The target is a bacterial DUF3037 domain-containing protein: MPMPDSADQPRPQSHPYEYALIRVVPRVDREEFVNVGVILLCRTLHFLDLRLRVDEARLLALHPGVDLDQVRAHLALIPQVMAGAGPFAGLDRAERFRWVAAPHSTTVQASPIHSGLCQDPVTALEQIFNKMVG

The starting binder is a nanobody, numbered sequentially along its chain: EVQLVESGGGLVQPGGSLRLSCAASGGTSGLPFVGWFRQAPGKEREFVAAIAVDVGITAYADSVKGRFTISADNSKNTAYLQMNSLKPEDTAVYYCAKLGAYSGPDWGQGTLVTVSS

All structures and effects on binding described here are computed predictions, not laboratory measurements.

Should we worry that leucine in place of the binder's Phe33 might wreck binding? No, it is predicted to enhance it. In CDR1, phenylalanine lies against the target's Leu50, Leu52 and Pro79. Leucine instead meets Pro79 and Met82, and the backbone of binder Ala101 gains a hydrogen bond to target Asp49. A smaller hydrophobic side chain may fit this nonpolar patch better. The mutation is kept.

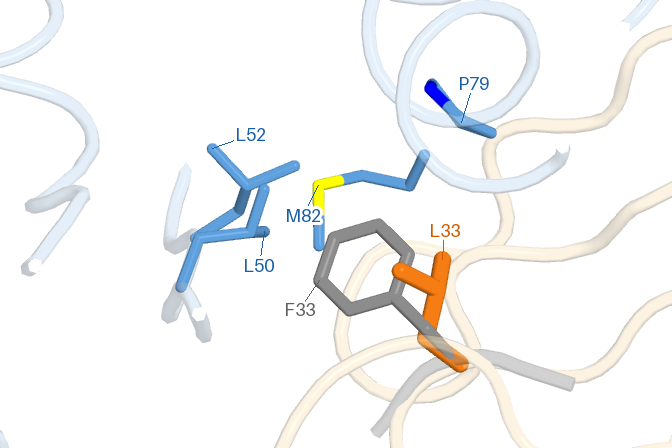
Leucine (orange) in place of Phe33 (gray), with target Leu50, Leu52, Pro79 and Met82 in blue. Only one of the repeated predictions is pictured each time, with dashes for its possible hydrogen bonds; some don't hold up in repeat predictions, and the text doesn't count them.

Is binding preserved with tyrosine in place of the binder's Val55 and glutamate in place of its Leu99? No, predicted binding falls sharply. Val55 in CDR2 touches target Leu52 and Arg53, while Leu99 in CDR3 rests on target Ala83. The variant cannot be placed reliably, so its contacts are unknown. Either the bulky ring or a charge at a nonpolar contact could be responsible, and both mutations are dropped.

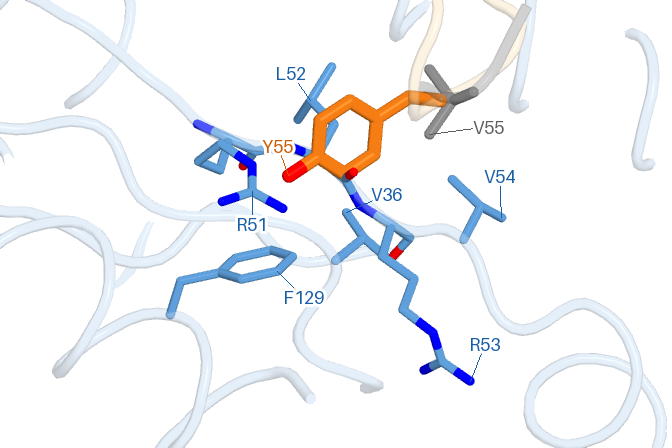
Tyrosine in place of Val55, overlaid on the earlier pose near target Leu52, Arg53 and Val54.

Does proline in place of the binder's Gly56 weaken or strengthen binding? Neither; predicted binding holds about steady. This CDR2 position loses its backbone hydrogen bond to target Arg72, as does neighboring Val55. Other contacts shift too, with binder Leu33 reaching target Leu50. The bonds to Arg72 seem dispensable here, but with no gain, glycine stays.

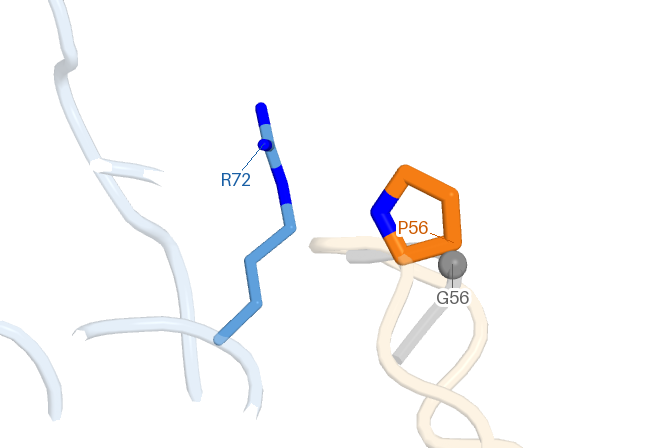
Proline in place of Gly56, beside target Arg72.

How does a binder with leucine in place of Ile57 rank against the best design so far? Below it in predicted binding. Isoleucine in CDR2 sits against Leu75 and Ala76 on a target helix, whereas leucine touches Arg72 and Leu75. The two are equal in size, so isoleucine's branching probably suits this surface better, and it is retained.

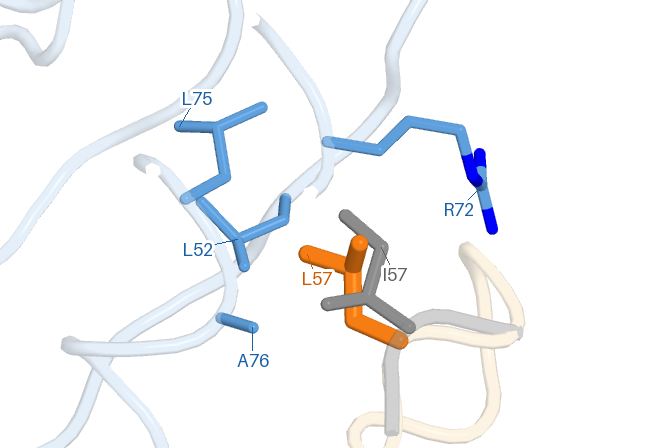
Leucine in place of Ile57, with target Arg72, Leu75 and Ala76.

In the model, does arginine in place of the binder's Asp54 tighten or loosen the complex? It loosens it. The CDR2 aspartate forms a salt bridge with target Arg51, and arginine puts a positive charge beside that positive residue. Repulsion is the likely cause, although binder Ala101 also loses its bond to target Asp49. Aspartate stays.

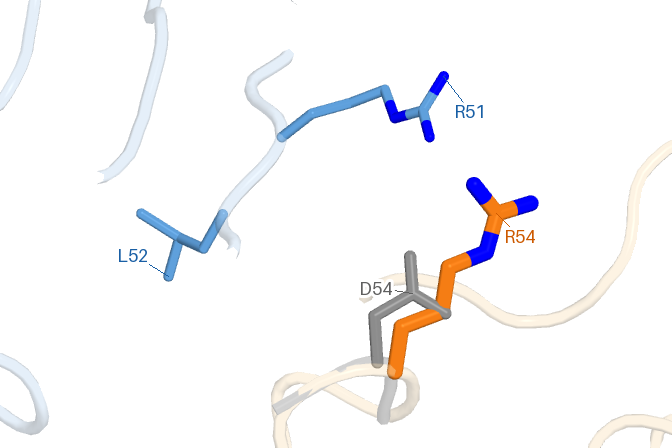
Arginine in place of Asp54, near target Arg51 and Leu52.

Is there reason to worry about aspartate in place of the binder's Ala59 together with isoleucine in place of its Tyr102? Yes, binding is predicted to worsen greatly. Ala59 in CDR2 touches target Gln80, and Tyr102 in CDR3 nestles among target Leu45, Phe47, Pro121 and Val122. The model finds no trustworthy arrangement for the variant. Losing the ring's broad contact may matter, but this round cannot separate that from the added charge. Neither mutation is kept.

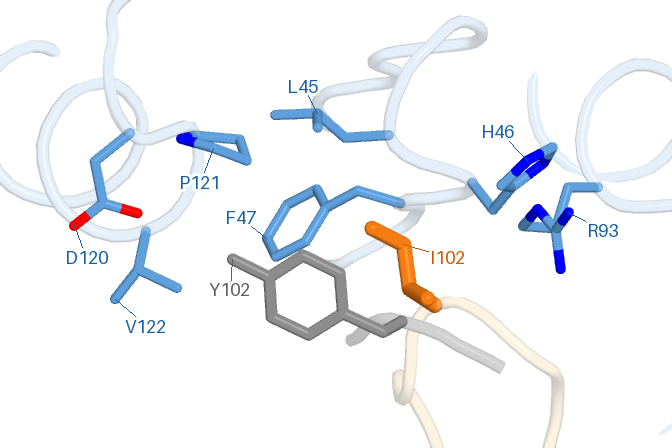
Isoleucine in place of Tyr102, overlaid on the earlier pose among target Leu45, Phe47, Pro121 and Val122.

Is binding preserved with histidine in place of the binder's Pro32? It is preserved and improved, the model predicts. Proline makes no lasting contact with the target, whereas histidine lies against target Arg51. The gain plausibly comes from giving CDR1 extra contact surface, and histidine is carried forward.

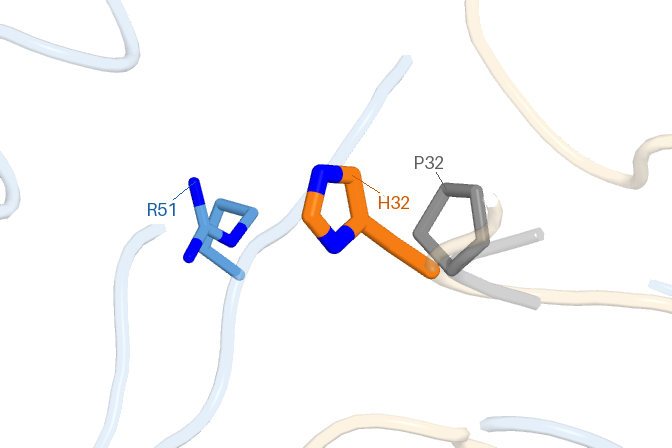
Histidine in place of Pro32, beside target Arg51.

Does tyrosine in place of the binder's Ala50 weaken or strengthen binding? It weakens predicted binding severely. Alanine in CDR2 touches target Pro79, and tyrosine reaches Ala76 as well. However, binder Phe47 parts from target Ala83, binder Ala59 leaves target Gln80, and binder Val55 loses its bond to target Arg72. The large ring appears to wedge the surfaces apart, so alanine remains.

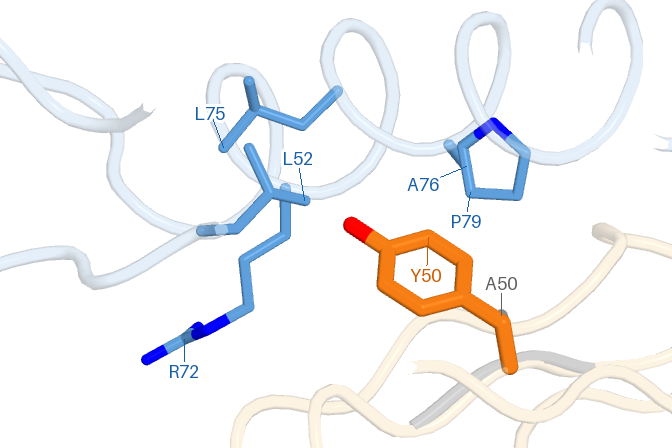
Tyrosine in place of Ala50, with the earlier binder overlaid on the new pose near target Ala76 and Pro79.

Where does a binder with serine in place of Asp54 and valine in place of Ile57 rank? Its predicted binding is below that of the best design so far. Serine trades the salt bridge with target Arg51 for a hydrogen bond to the backbone of target Leu52. Valine touches target Arg72, Leu75 and Ala76, as isoleucine now does, but backbone bonds from binder Val55 and Ala101 disappear. Neither mutation can be blamed alone, and both are discarded.

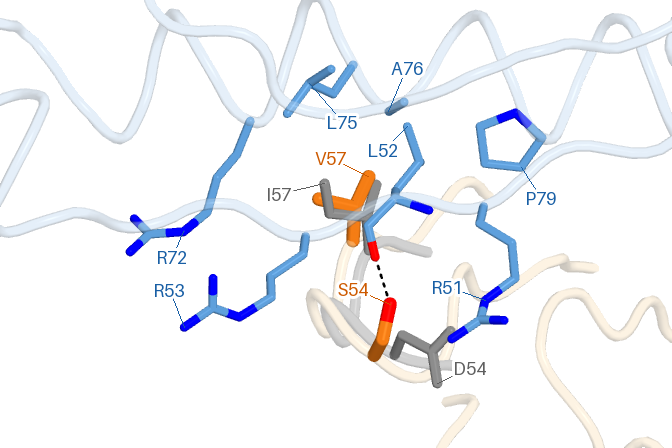
Serine in place of Asp54 and valine in place of Ile57, with target Arg51, Leu52, Arg72, Leu75 and Ala76.

Does histidine in place of the binder's Ala59 tighten or loosen the modelled complex? It loosens it. Both residues rest against target Gln80, so the contacts do not explain the loss. Space beside this helix may be limited. Alanine is retained.

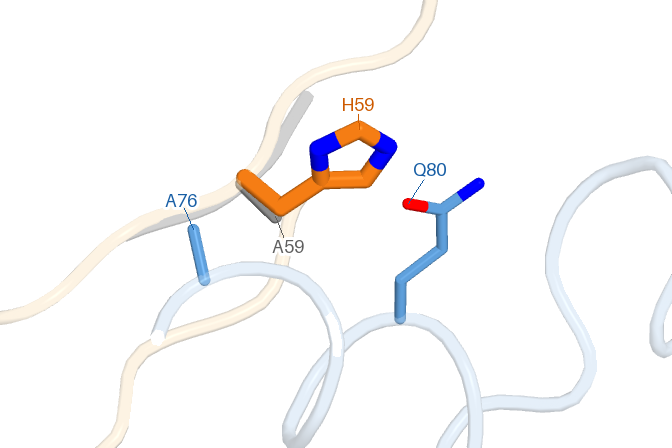
Histidine in place of Ala59, near target Ala76 and Gln80.

Should glycine in place of the binder's Leu33 worry us? Yes, binding is expected to worsen. Leucine covers target Pro79 and Met82, while glycine has no side chain to reach them. The bond from binder Ala101 to target Asp49 also goes. Leaving the nonpolar patch unfilled is the likely cost, and leucine stays.

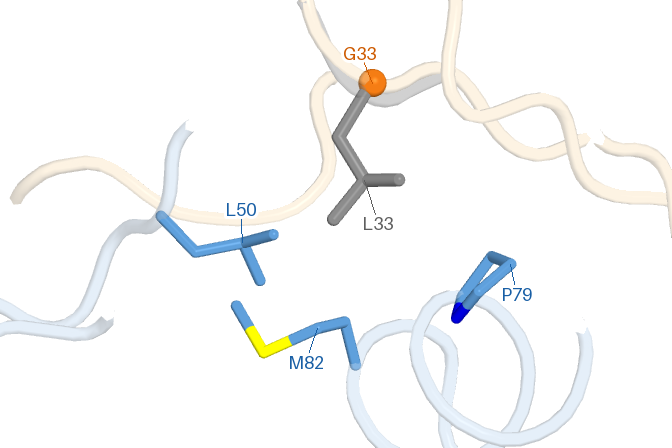
Glycine in place of Leu33, with target Leu50, Pro79 and Met82.

Is binding preserved with asparagine in place of the binder's Leu33? No, it is predicted to decline. Asparagine gives up target Pro79 and Met82 for a hydrogen bond to the backbone of target Leu50, and binder Ala101 again loses its bond to target Asp49. Since asparagine is close to leucine in size, hydrophobic character seems to matter here. The mutation is dropped.

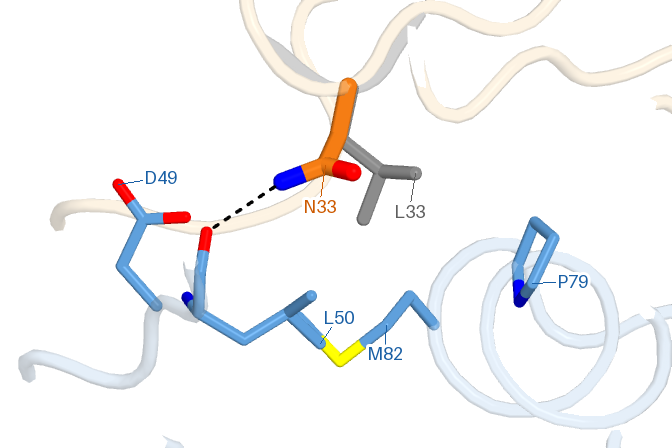
Asparagine in place of Leu33, with target Asp49, Leu50, Pro79 and Met82.

Does methionine in place of the binder's Leu99 weaken or strengthen binding? It weakens it greatly in the prediction. Both side chains touch target Ala83, and the contacts offer no explanation for so large a drop. Leucine's branched shape may seat CDR3 better than a flexible chain does. Leucine remains.

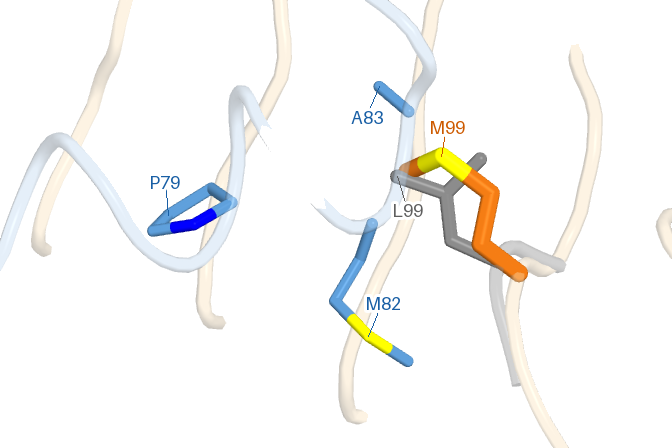
Methionine in place of Leu99, near target Pro79, Met82 and Ala83.

How does a binder with serine in place of Asp54 and alanine in place of Gly56 rank against the best design so far? About level in predicted binding. Serine again exchanges the salt bridge for a bond to target Leu52, and alanine loses glycine's bond to target Arg72. Binder Ile57 also leaves Arg72, and binder Ser103 loses its backbone bond to target His46. The salt bridge thus seems replaceable, which hints, without proving, that valine contributed to the earlier loss with Ser54. Neither mutation is adopted.

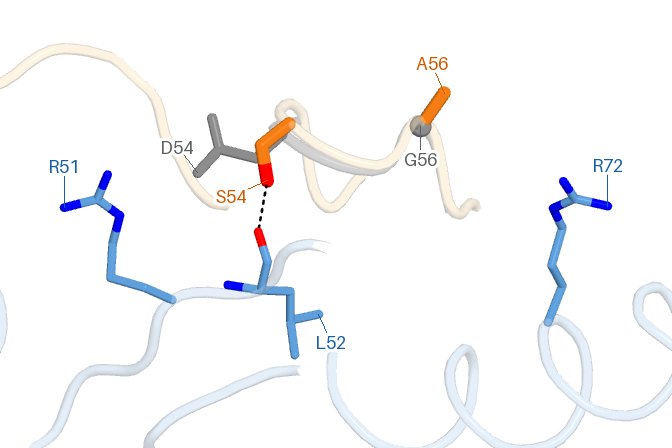
Serine in place of Asp54 and alanine in place of Gly56, with target Arg51, Leu52 and Arg72.

In the model, do isoleucine in place of the binder's Leu33 and glutamate in place of its Tyr102 tighten or loosen the complex? They loosen it greatly. Isoleucine keeps target Pro79 and Met82 and adds Leu50. Glutamate abandons tyrosine's nonpolar partners for target Asp92, and binder Ala101 loses its bonds to target Leu48 and Asp49, although binder His32 gains contacts along that strand. These shifts cast suspicion on glutamate, but the round does not isolate it. Both mutations are dropped.

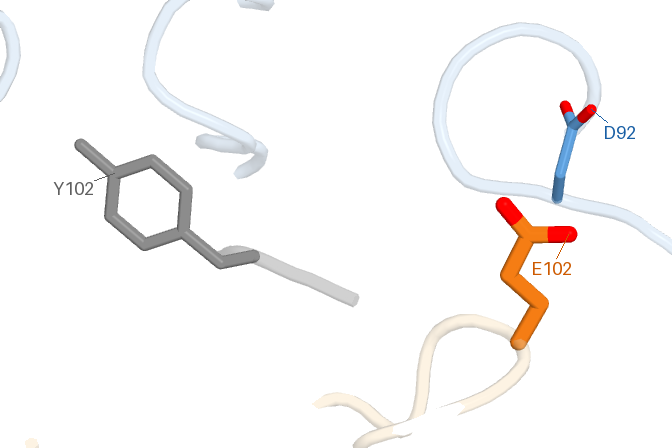
Glutamate in place of Tyr102, with the earlier binder overlaid on the new pose near target Asp92.

Need we worry about glycine in place of the binder's Ala101 and asparagine in place of its Ser103? No, together they are predicted to enhance binding. Glycine gives up alanine's contact with target Phe47 but keeps the backbone bonds to target Leu48 and Asp49. Asparagine retains serine's backbone pairing with target His46 and adds a further hydrogen bond to it. That bond or glycine's flexibility may help CDR3 settle along the strand. Both mutations are carried forward.

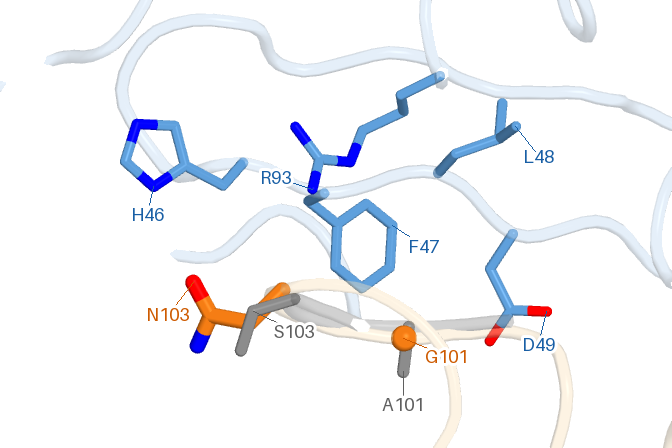
Glycine in place of Ala101 and asparagine in place of Ser103, along target His46, Phe47, Leu48 and Asp49.

Is binding preserved with valine in place of the binder's Leu33? Yes, predicted binding is essentially unchanged. Valine meets target Leu50, Pro79 and Met82, just as leucine now does, so it appears to fill the same role. Binder His32 and Asp54 gain contacts on the nearby target strand without clear benefit, and leucine stays.

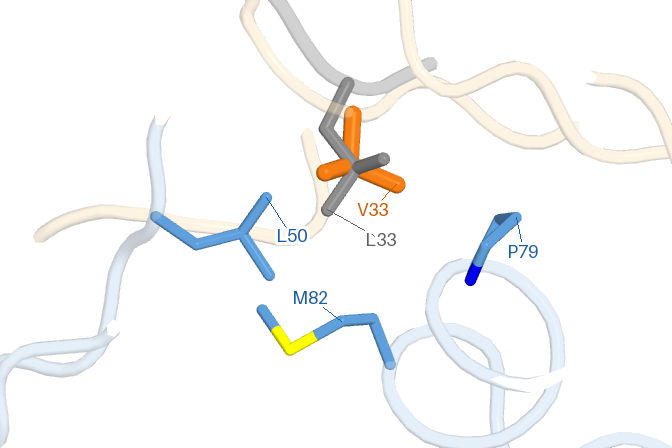
Valine in place of Leu33, with target Leu50, Pro79 and Met82.

The best design overall has histidine in place of Pro32, leucine in place of Phe33, glycine in place of Ala101 and asparagine in place of Ser103. Its interface is modelled with confidence, and its predicted binding is far better than that of the starting nanobody.

Its sequence is: EVQLVESGGGLVQPGGSLRLSCAASGGTSGLHLVGWFRQAPGKEREFVAAIAVDVGITAYADSVKGRFTISADNSKNTAYLQMNSLKPEDTAVYYCAKLGGYNGPDWGQGTLVTVSS

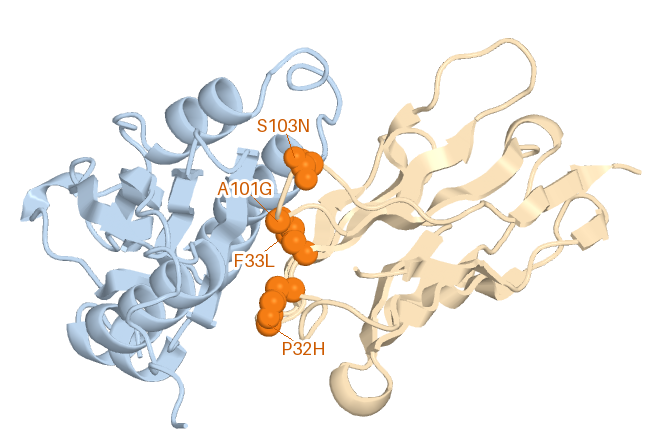
The final complex, with the target pale blue, the binder pale orange and the side chains that differ from the start as orange spheres.

Against this target, the predictions favor snug nonpolar contact with the helical surface from Arg72 to Ala83. On the binder, that means a medium aliphatic residue such as leucine or valine at 33, isoleucine at 57, leucine at 99 and small alanines at 50 and 59. The binder's framework residues Phe37 and Phe47 also cover target Ala83.

Along the target strand from His46 to Val54, the favored design pairs the backbones of binder Gly101 and Asn103 with the target's, and sets binder Tyr102 among target Leu45, Phe47, Pro121 and Val122. Binder His32 and Asp54 both meet target Arg51, though serine at 54 is tolerated in one combination, and binder Val55 covers the strand's end.

The predictions argue against a positive charge at binder position 54, bulky rings at 50 or 59, and glycine, asparagine or a return to phenylalanine at 33. Replacing Val55 or Tyr102 looks risky, though that evidence comes only from paired mutations. Even conservative swaps at 57 and 99 reduce predicted binding, which suggests that shape matters there as well as hydrophobicity.